# Engineering a nanobody against a DUF1491 family protein

The target is a DUF1491 family protein from an Alphaproteobacteria bacterium.

Target sequence: MSAQIPTALFVEGHLANLTAKAVSYYFIQKGNAASGLILVKITNINGRARLLVQQRDFTHDCLVWRAALEEETVEERDADAYIKRAISRDPDLWVLEIEDETLANPFEEASRIES

Starting nanobody, numbered sequentially along the chain: QVQLVESGGGLVQAGGSLRLSCAASGRTSSIYAMGWFRQAQGKEREFVATIKVDSGLEYYTNSVKGRFTISRDDATNTVYLQMNSLKPEDTAIYYCAATVRNVRLYYGLESSYIYWGQGTQVTVSS

The two are predicted to dock like this:
Amino acid sequence: MSAQIPTALFVEGHLANLTAKAVSYYFIQKGNAASGLILVKITNINGRARLLVQQRDFTHDCLVWRAALEEETVEERDADAYIKRAISRDPDLWVLEIEDETLANPFEEASRIES
Amino acid sequence: QVQLVESGGGLVQAGGSLRLSCAASGRTSSIYAMGWFRQAQGKEREFVATIKVDSGLEYYTNSVKGRFTISRDDATNTVYLQMNSLKPEDTAIYYCAATVRNVRLYYGLESSYIYWGQGTQVTVSS
């Protein structure tokens, strides 16, 4: 099992980047600082959202992002309903809301995507 | 076309509790979120809490988490702010605010909110 960066430090490192890009974010829930997983909602003004959850990929021994709902992009109210259920069940889960017109996930290693 | 009326402010001793109410009337079906801001003397108005109408998802500024609870009564279109463990630093004019669909809600950003009440004074004495 690979060494794990504490979730709080991982989140903090990426928030500095969001601040530098003037991207708005809000913590709906702060979870377990050492080992909490992350659920992220990325929205735009059209009422659409991506809702992504961090999962361990045991085949590749890493963390990967998966759509938390059936579709990659959903109505914001459906994402919010999922979030409400998730925070009621898991106080260790980190839940973050971000506005980005491209619906980009800032926690992915986007440097691997050349454009 | 949406009116917001606050009530419940007053004077309370530190450690005490107050419950603020904000009744919405008019075209309330257009409301996406309702919440509270506050402005202490000599300071900028700051976000306190908001609740999304459809999902009930709640948003709080850090200084009030665990002490304040926002809630909504669907039947009366009324939003409440239950304020417990009040401190002198909570002294402020509290404003109810609301926004509509198709306006992006940045919880801490005043410009996200379209409708505002007149404010109610909360004073917390030592």

All structures and changes in binding described here are computed predictions, not laboratory measurements.

## Mutant 1: positions 55 and 59

Relative to the starting design, our first reference, lysine in place of Ser55 and asparagine in place of Tyr59 make the nanobody a poorer predicted binder. In the reference's CDR2 loop, Ser55 rests against target Asp80 and forms a backbone hydrogen bond with target Lys84. Binder Tyr59 lies on target Tyr26 and Ile28 and hydrogen-bonds to target Glu97. Asparagine may be too short to do the same, but the mutant has no reliable modelled pose to confirm this.

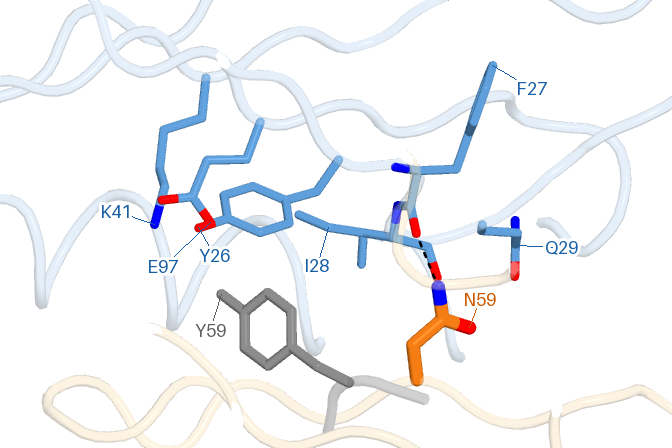
Asparagine (orange) in place of Tyr59 (gray), with target residues in blue, including Tyr26, Ile28 and Glu97. The close-ups each come from a single predicted structure, whose polar contacts are dashed; the discussion ignores those that don't recur across predictions.

## Mutant 2: positions 32 and 59

The mutant with lysine in place of Tyr32 and histidine in place of Tyr59 is expected to lose affinity. Both tyrosines hydrogen-bond to target glutamates: Tyr32, in CDR1, to Glu76, and Tyr59 to Glu97. The mutant cannot be placed with confidence, but the result suggests that a positive or polar group does not automatically substitute for tyrosine near these acids.

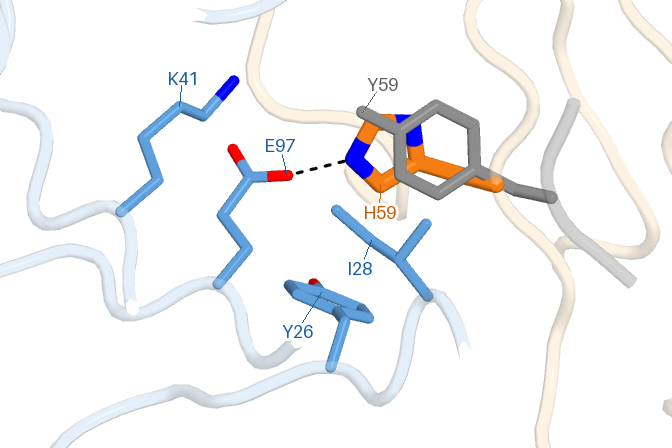
Histidine in place of Tyr59, with target Tyr26, Ile28, Lys41 and Glu97.

## Mutant 3: positions 32 and 105

Serine in place of Tyr32, with isoleucine in place of Leu105, is dropped: predicted binding is worse. Binder Leu105, in CDR3, has no consistent target contact in the reference. Loss of the tyrosine's reach to target Glu76 is therefore the simpler explanation, although the mutant's pose is uncertain and isoleucine could also alter the loop.

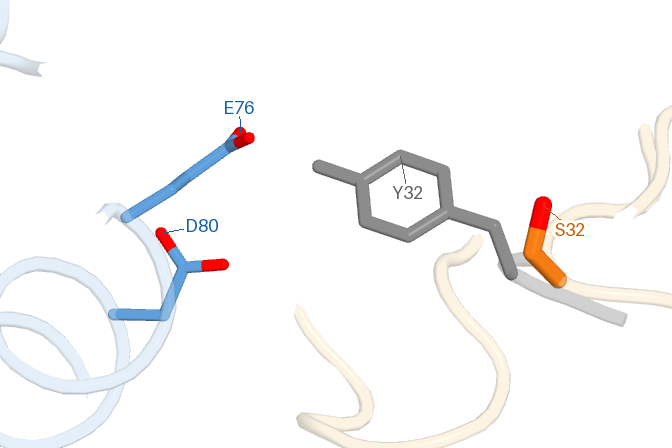
Serine in place of Tyr32, with target Glu76 and Asp80.

## Mutant 4: positions 32 and 52

Compared with the reference, serine in place of Tyr32 and histidine in place of Lys52 weaken predicted binding. Binder Lys52, in CDR2, forms salt bridges with Glu76 and Asp80 on a target helix, despite the like charge of target Lys41 nearby. No dependable pose emerges, but histidine, shorter and mostly neutral, probably cannot maintain those bridges.

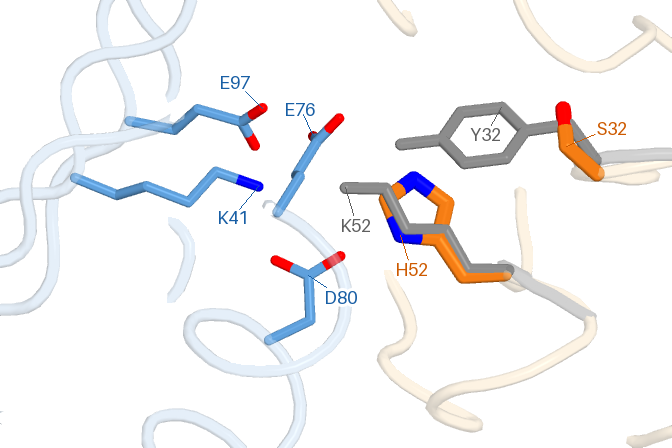
Histidine in place of Lys52 and serine in place of Tyr32, overlaid on the reference pose with target Lys41, Glu76, Asp80 and Glu97.

## Mutant 5: positions 57 and 107

With valine in place of Leu57 and proline in place of Tyr107, the nanobody is predicted to lose affinity. Binder Leu57 sits against target Ile28, Asp80 and Ile83, and binder Tyr107 against target Tyr26. Valine shortens one side chain, while proline removes an aromatic ring and constrains the CDR3 backbone. Either could spoil the fit, though the mutant's placement is unresolved.

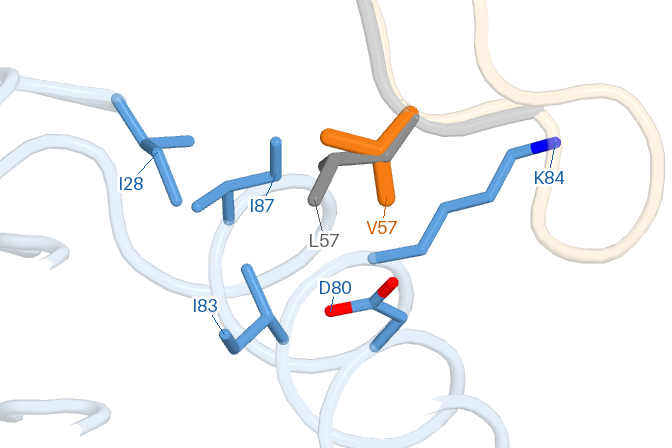
Valine in place of Leu57, overlaid on the reference pose with target Ile28, Asp80 and Ile83.

## Mutant 6: positions 104 and 106

Phenylalanine in place of Arg104, with arginine in place of Tyr106, is kept: predicted binding is far better, and this mutant becomes the reference. Binder Arg104 contacts target Ile45 and forms a salt bridge with target Glu99. Phenylalanine gives up the bridge but covers a wider target patch, comprising Asn44, Ile45, Glu99, Asp100 and Glu101. At binder position 106, arginine retains the contact with target Ser24 and exchanges packing against target Glu99 for a backbone hydrogen bond.

Elsewhere, binder Lys52 trades its bridge to target Asp80 for one to Glu97. Broader packing by the ring plausibly contributes to the gain, but neither replacement is tested alone.

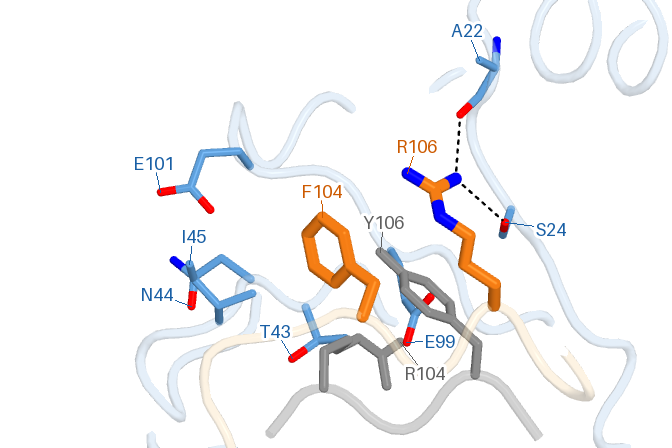
Phenylalanine in place of Arg104 and arginine in place of Tyr106, with target Ser24, Asn44, Ile45, Glu99 and Glu101.

## Mutant 7: positions 101 and 104

Against the new reference, valine in place of Arg101 and histidine in place of Phe104 make a far poorer predicted binder. Binder Arg101 touches target Gly47, whereas valine finds no lasting partner. Histidine keeps only Ile45 and Glu99 of the target patch, suggesting that a smaller, more polar ring covers it less well. The pose also shifts, and binder Tyr32 loses its hold on target Glu76.

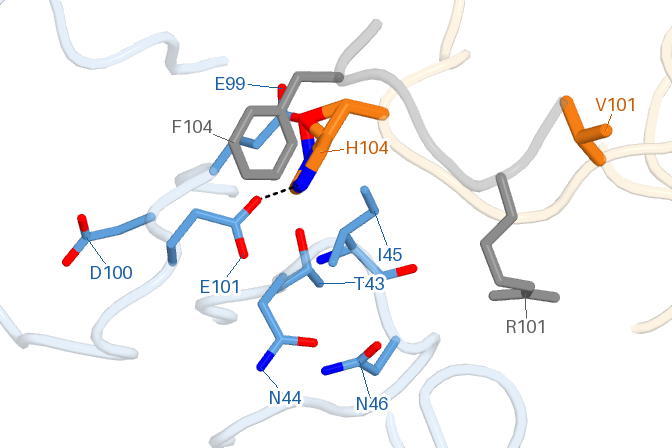
Histidine in place of Phe104 and valine in place of Arg101, with target Asn44, Ile45 and Glu99 to Glu101.

## Mutant 8: positions 59 and 106

The mutant with arginine in place of Tyr59 and lysine in place of Arg106 is expected to lose much affinity. Binder Arg59 still meets target Tyr26 and forms a salt bridge with target Glu97, while Lys106 reproduces the arginine's contacts. These local changes do not explain so large a loss. The effect may be indirect, since binder Tyr107 stops packing against target Ser24 and Tyr25.

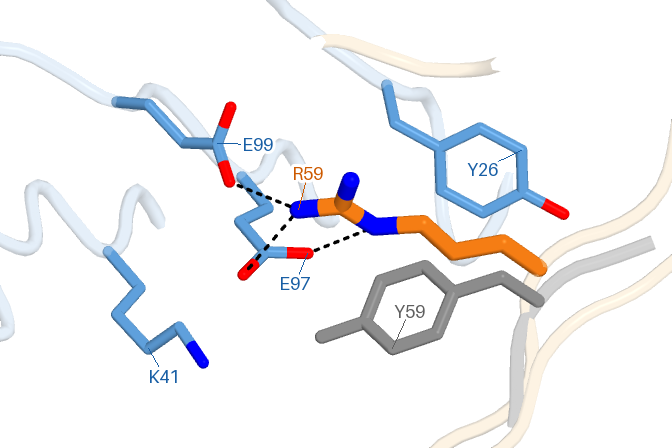
Arginine in place of Tyr59, with target Tyr26, Lys41, Glu97 and Glu99.

## Mutant 9: positions 54 and 55

Glutamate in place of Asp54, with valine in place of Ser55, is kept: predicted binding improves, and the reference now carries both alongside Phe104 and Arg106. Glutamate preserves the aspartate's salt bridge to target Arg77. Valine gives up the serine's hydrogen bond to target Asp80 but retains the backbone bond to target Lys84, and its packing extends from Asp80 to Arg77 and Lys84. Charged side chains have hydrocarbon stems, which may explain why a small hydrophobic residue suits this helix. The longer glutamate may also contribute.

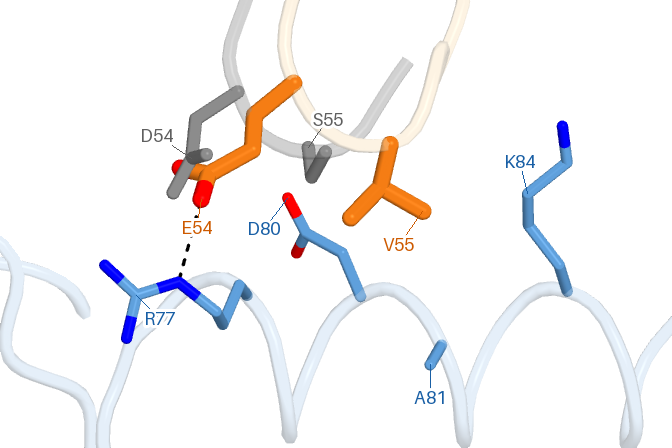
Valine in place of Ser55 and glutamate in place of Asp54, with target Arg77, Asp80, Ala81 and Lys84.

## Mutant 10: positions 54 and 104

Relative to this reference, aspartate in place of Glu54 and tyrosine in place of Phe104 greatly weaken predicted binding. Aspartate only grazes target Arg77, and binder Val55 loses that contact too. Yet aspartate forms the bridge in an earlier reference, so length alone is not the explanation. Tyrosine no longer contacts target Asp100 and Glu101, perhaps because its hydroxyl changes how the ring sits.

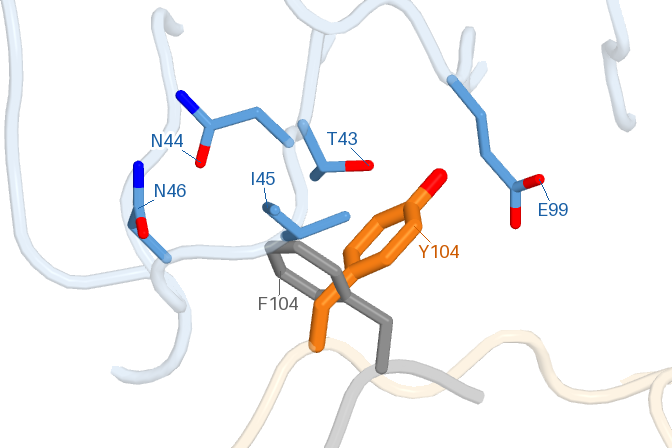
Tyrosine in place of Phe104, with the reference overlaid on the new pose beside target Asn44, Ile45 and Glu99.

## Mutant 11: positions 56 and 101

With lysine in place of both Gly56 and Arg101, predicted affinity falls sharply. In the current reference, Arg101 lies along the target loop of Ile45, Asn46 and Gly47 and forms a salt bridge with target Glu76. Lysine keeps the charge but lacks arginine's flat guanidinium group. Binder Gly56 just brushes target Lys84, so a lysine there could bring crowding or repulsion. Without a trustworthy pose, both explanations remain open.

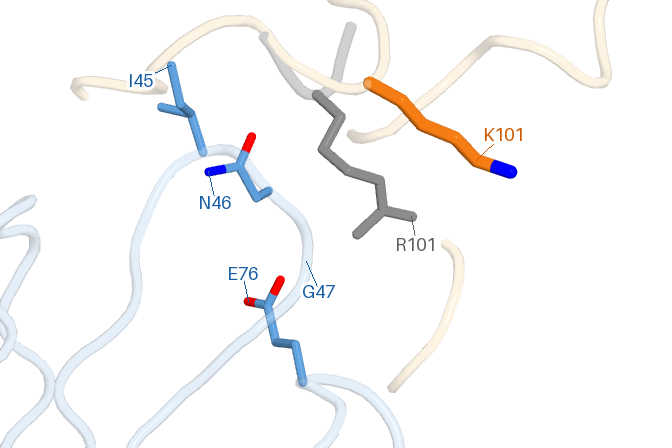
Lysine in place of Arg101, overlaid on the reference pose with target Ile45, Asn46, Gly47 and Glu76.

## Mutant 12: positions 101 and 102

Glutamine in place of Arg101, with phenylalanine in place of Asn102, is dropped: predicted binding is far worse. Neutral glutamine cannot form the salt bridge to target Glu76. Binder Asn102 makes only marginal contact with target Ile45, and a ring there evidently does not rescue the mutant, whose binding geometry remains uncertain.

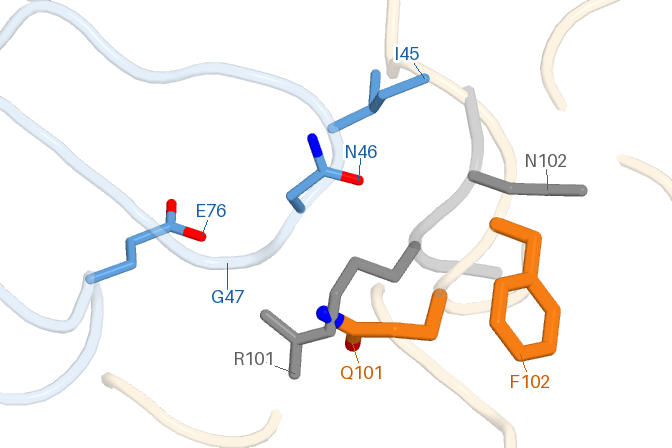
Glutamine in place of Arg101 and phenylalanine in place of Asn102, overlaid on the reference pose with target Ile45 to Gly47 and Glu76.

## Mutant 13: positions 101 and 107

Compared with the reference, glycine in place of Arg101 and serine in place of Tyr107 give a much poorer predicted binder. Binder Tyr107 spans target Ser24, Tyr25, Tyr26, Glu97 and Glu99, hydrogen-bonding to Glu97. Neither small replacement holds a steady contact, and binder Tyr32 disengages from target Glu76. Contacts gained elsewhere apparently cannot make up for the missing large side chains.

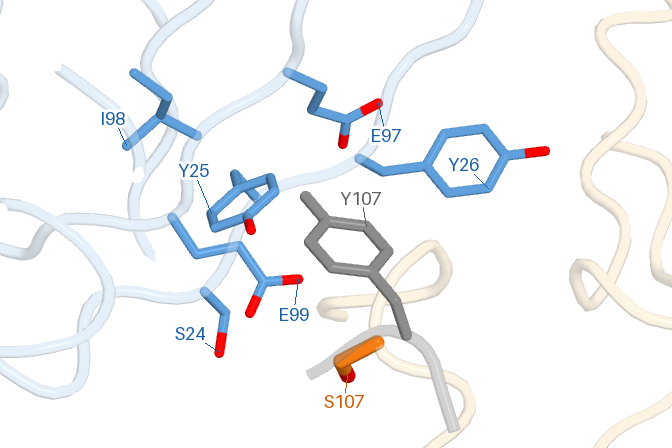
Serine in place of Tyr107, with target Ser24 to Tyr26 and Glu97 to Glu99.

## Mutant 14: positions 52 and 107

The mutant with arginine in place of Lys52 and asparagine in place of Tyr107 is expected to suffer a large loss of affinity. Binder Lys52 bridges target Glu76 and Glu97, where a bulkier arginine may fit badly, and asparagine is unlikely to cover the surface that tyrosine does. No reliable pose is available to check either idea.

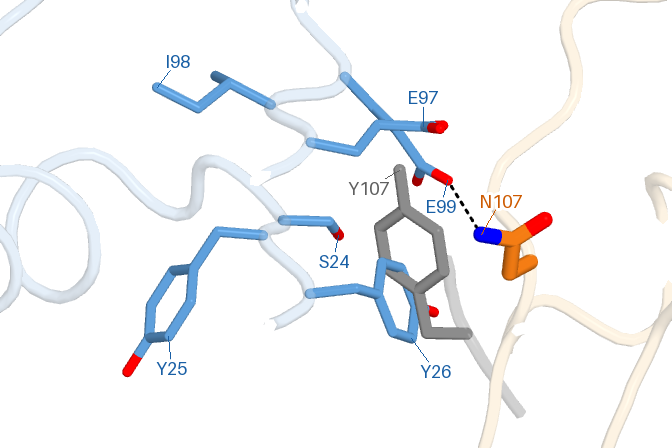
Asparagine in place of Tyr107, with target Ser24 to Tyr26 and Glu97 to Glu99.

## Mutant 15: positions 55 and 106

Serine in place of Val55, with tyrosine in place of Arg106, is dropped: restoring these starting residues makes predicted binding far worse. Serine retains only the backbone bond to target Lys84. The pose shifts, and binder Tyr106 lies away from target Ser24, against Asn44, Ile45 and Glu99, with a hydrogen bond to Glu101. Binder Phe104 is still present, so it appears insufficient to hold the reference's arrangement alone.

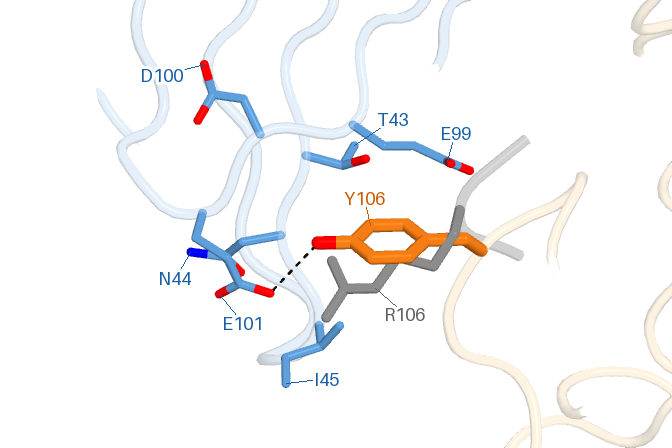
Tyrosine in place of Arg106, with the reference overlaid on the new pose beside target Asn44, Ile45, Glu99 and Glu101.

## Mutant 16: positions 54 and 106

Relative to the reference, tryptophan in place of Glu54 and lysine in place of Arg106 make a far poorer predicted binder. Tryptophan touches target Arg77 and Ala81 but forfeits the salt bridge, and neighbouring binder Val55 loses packing against the helix. Lysine rests on target Glu99 without the backbone bond or the contact with target Ser24. Both mutants containing Lys106 fare badly, hinting that charge alone is not enough, although each carries another replacement.

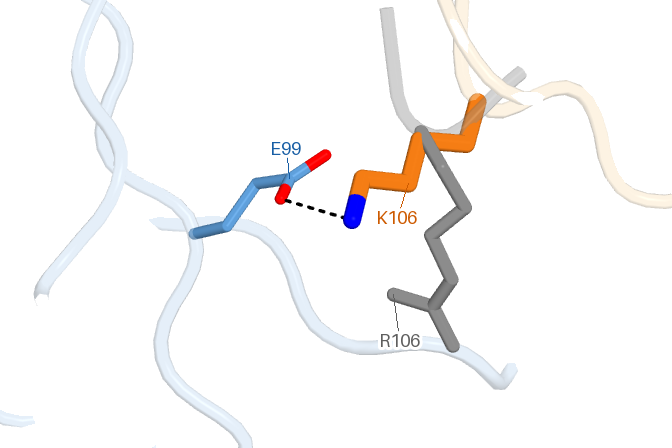
Lysine in place of Arg106, with the reference overlaid on the new pose beside target Glu99.

## The resulting design

Mutant 9 is the best design overall and is predicted to bind far better than the start, with a confidently modelled interface. It carries Glu54, Val55, Phe104 and Arg106.

Final sequence: QVQLVESGGGLVQAGGSLRLSCAASGRTSSIYAMGWFRQAQGKEREFVATIKVEVGLEYYTNSVKGRFTISRDDATNTVYLQMNSLKPEDTAIYYCAATVRNVFLRYGLESSYIYWGQGTQVTVSS

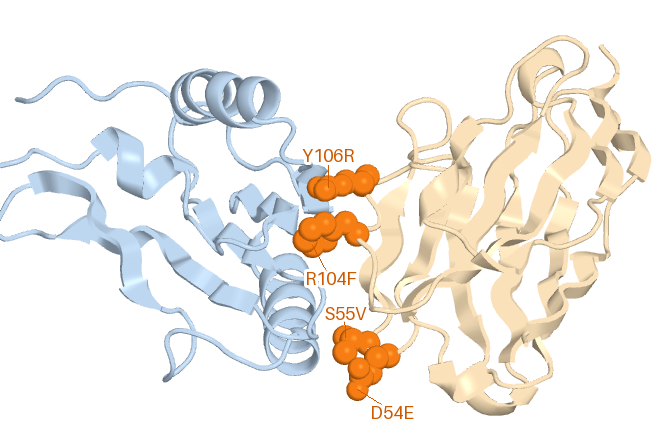
The final complex, with the target pale blue, the binder pale orange and side chains that differ from the start as orange spheres.

## What this target wants from a binder

Because replacements come in pairs, preferences at single positions are inferences. Along the target helix, the predictions favor binder Tyr32 and Lys52 facing target Glu76, an acid at binder position 54 for target Arg77, and aliphatic residues at binder positions 55 and 57 against target Asp80 and Lys84.

Across the target's strands and loops, they favor broad side chains. Binder Tyr59 and Tyr107 supply rings for target Tyr26 and hydrogen bonds for Glu97, while binder Phe104 lays a nonpolar ring over the patch around target Ile45 and Glu99. Arginine is preferred at binder position 101, reaching target Gly47 and Glu76, and at 106, beside target Ser24 and Glu99.

The predictions argue against shrinking the contact tyrosines, making the ring at binder position 104 more polar, or treating lysine and arginine as interchangeable. Although this target surface is rich in acids, they favor positive charge only where the side chain's shape also fits.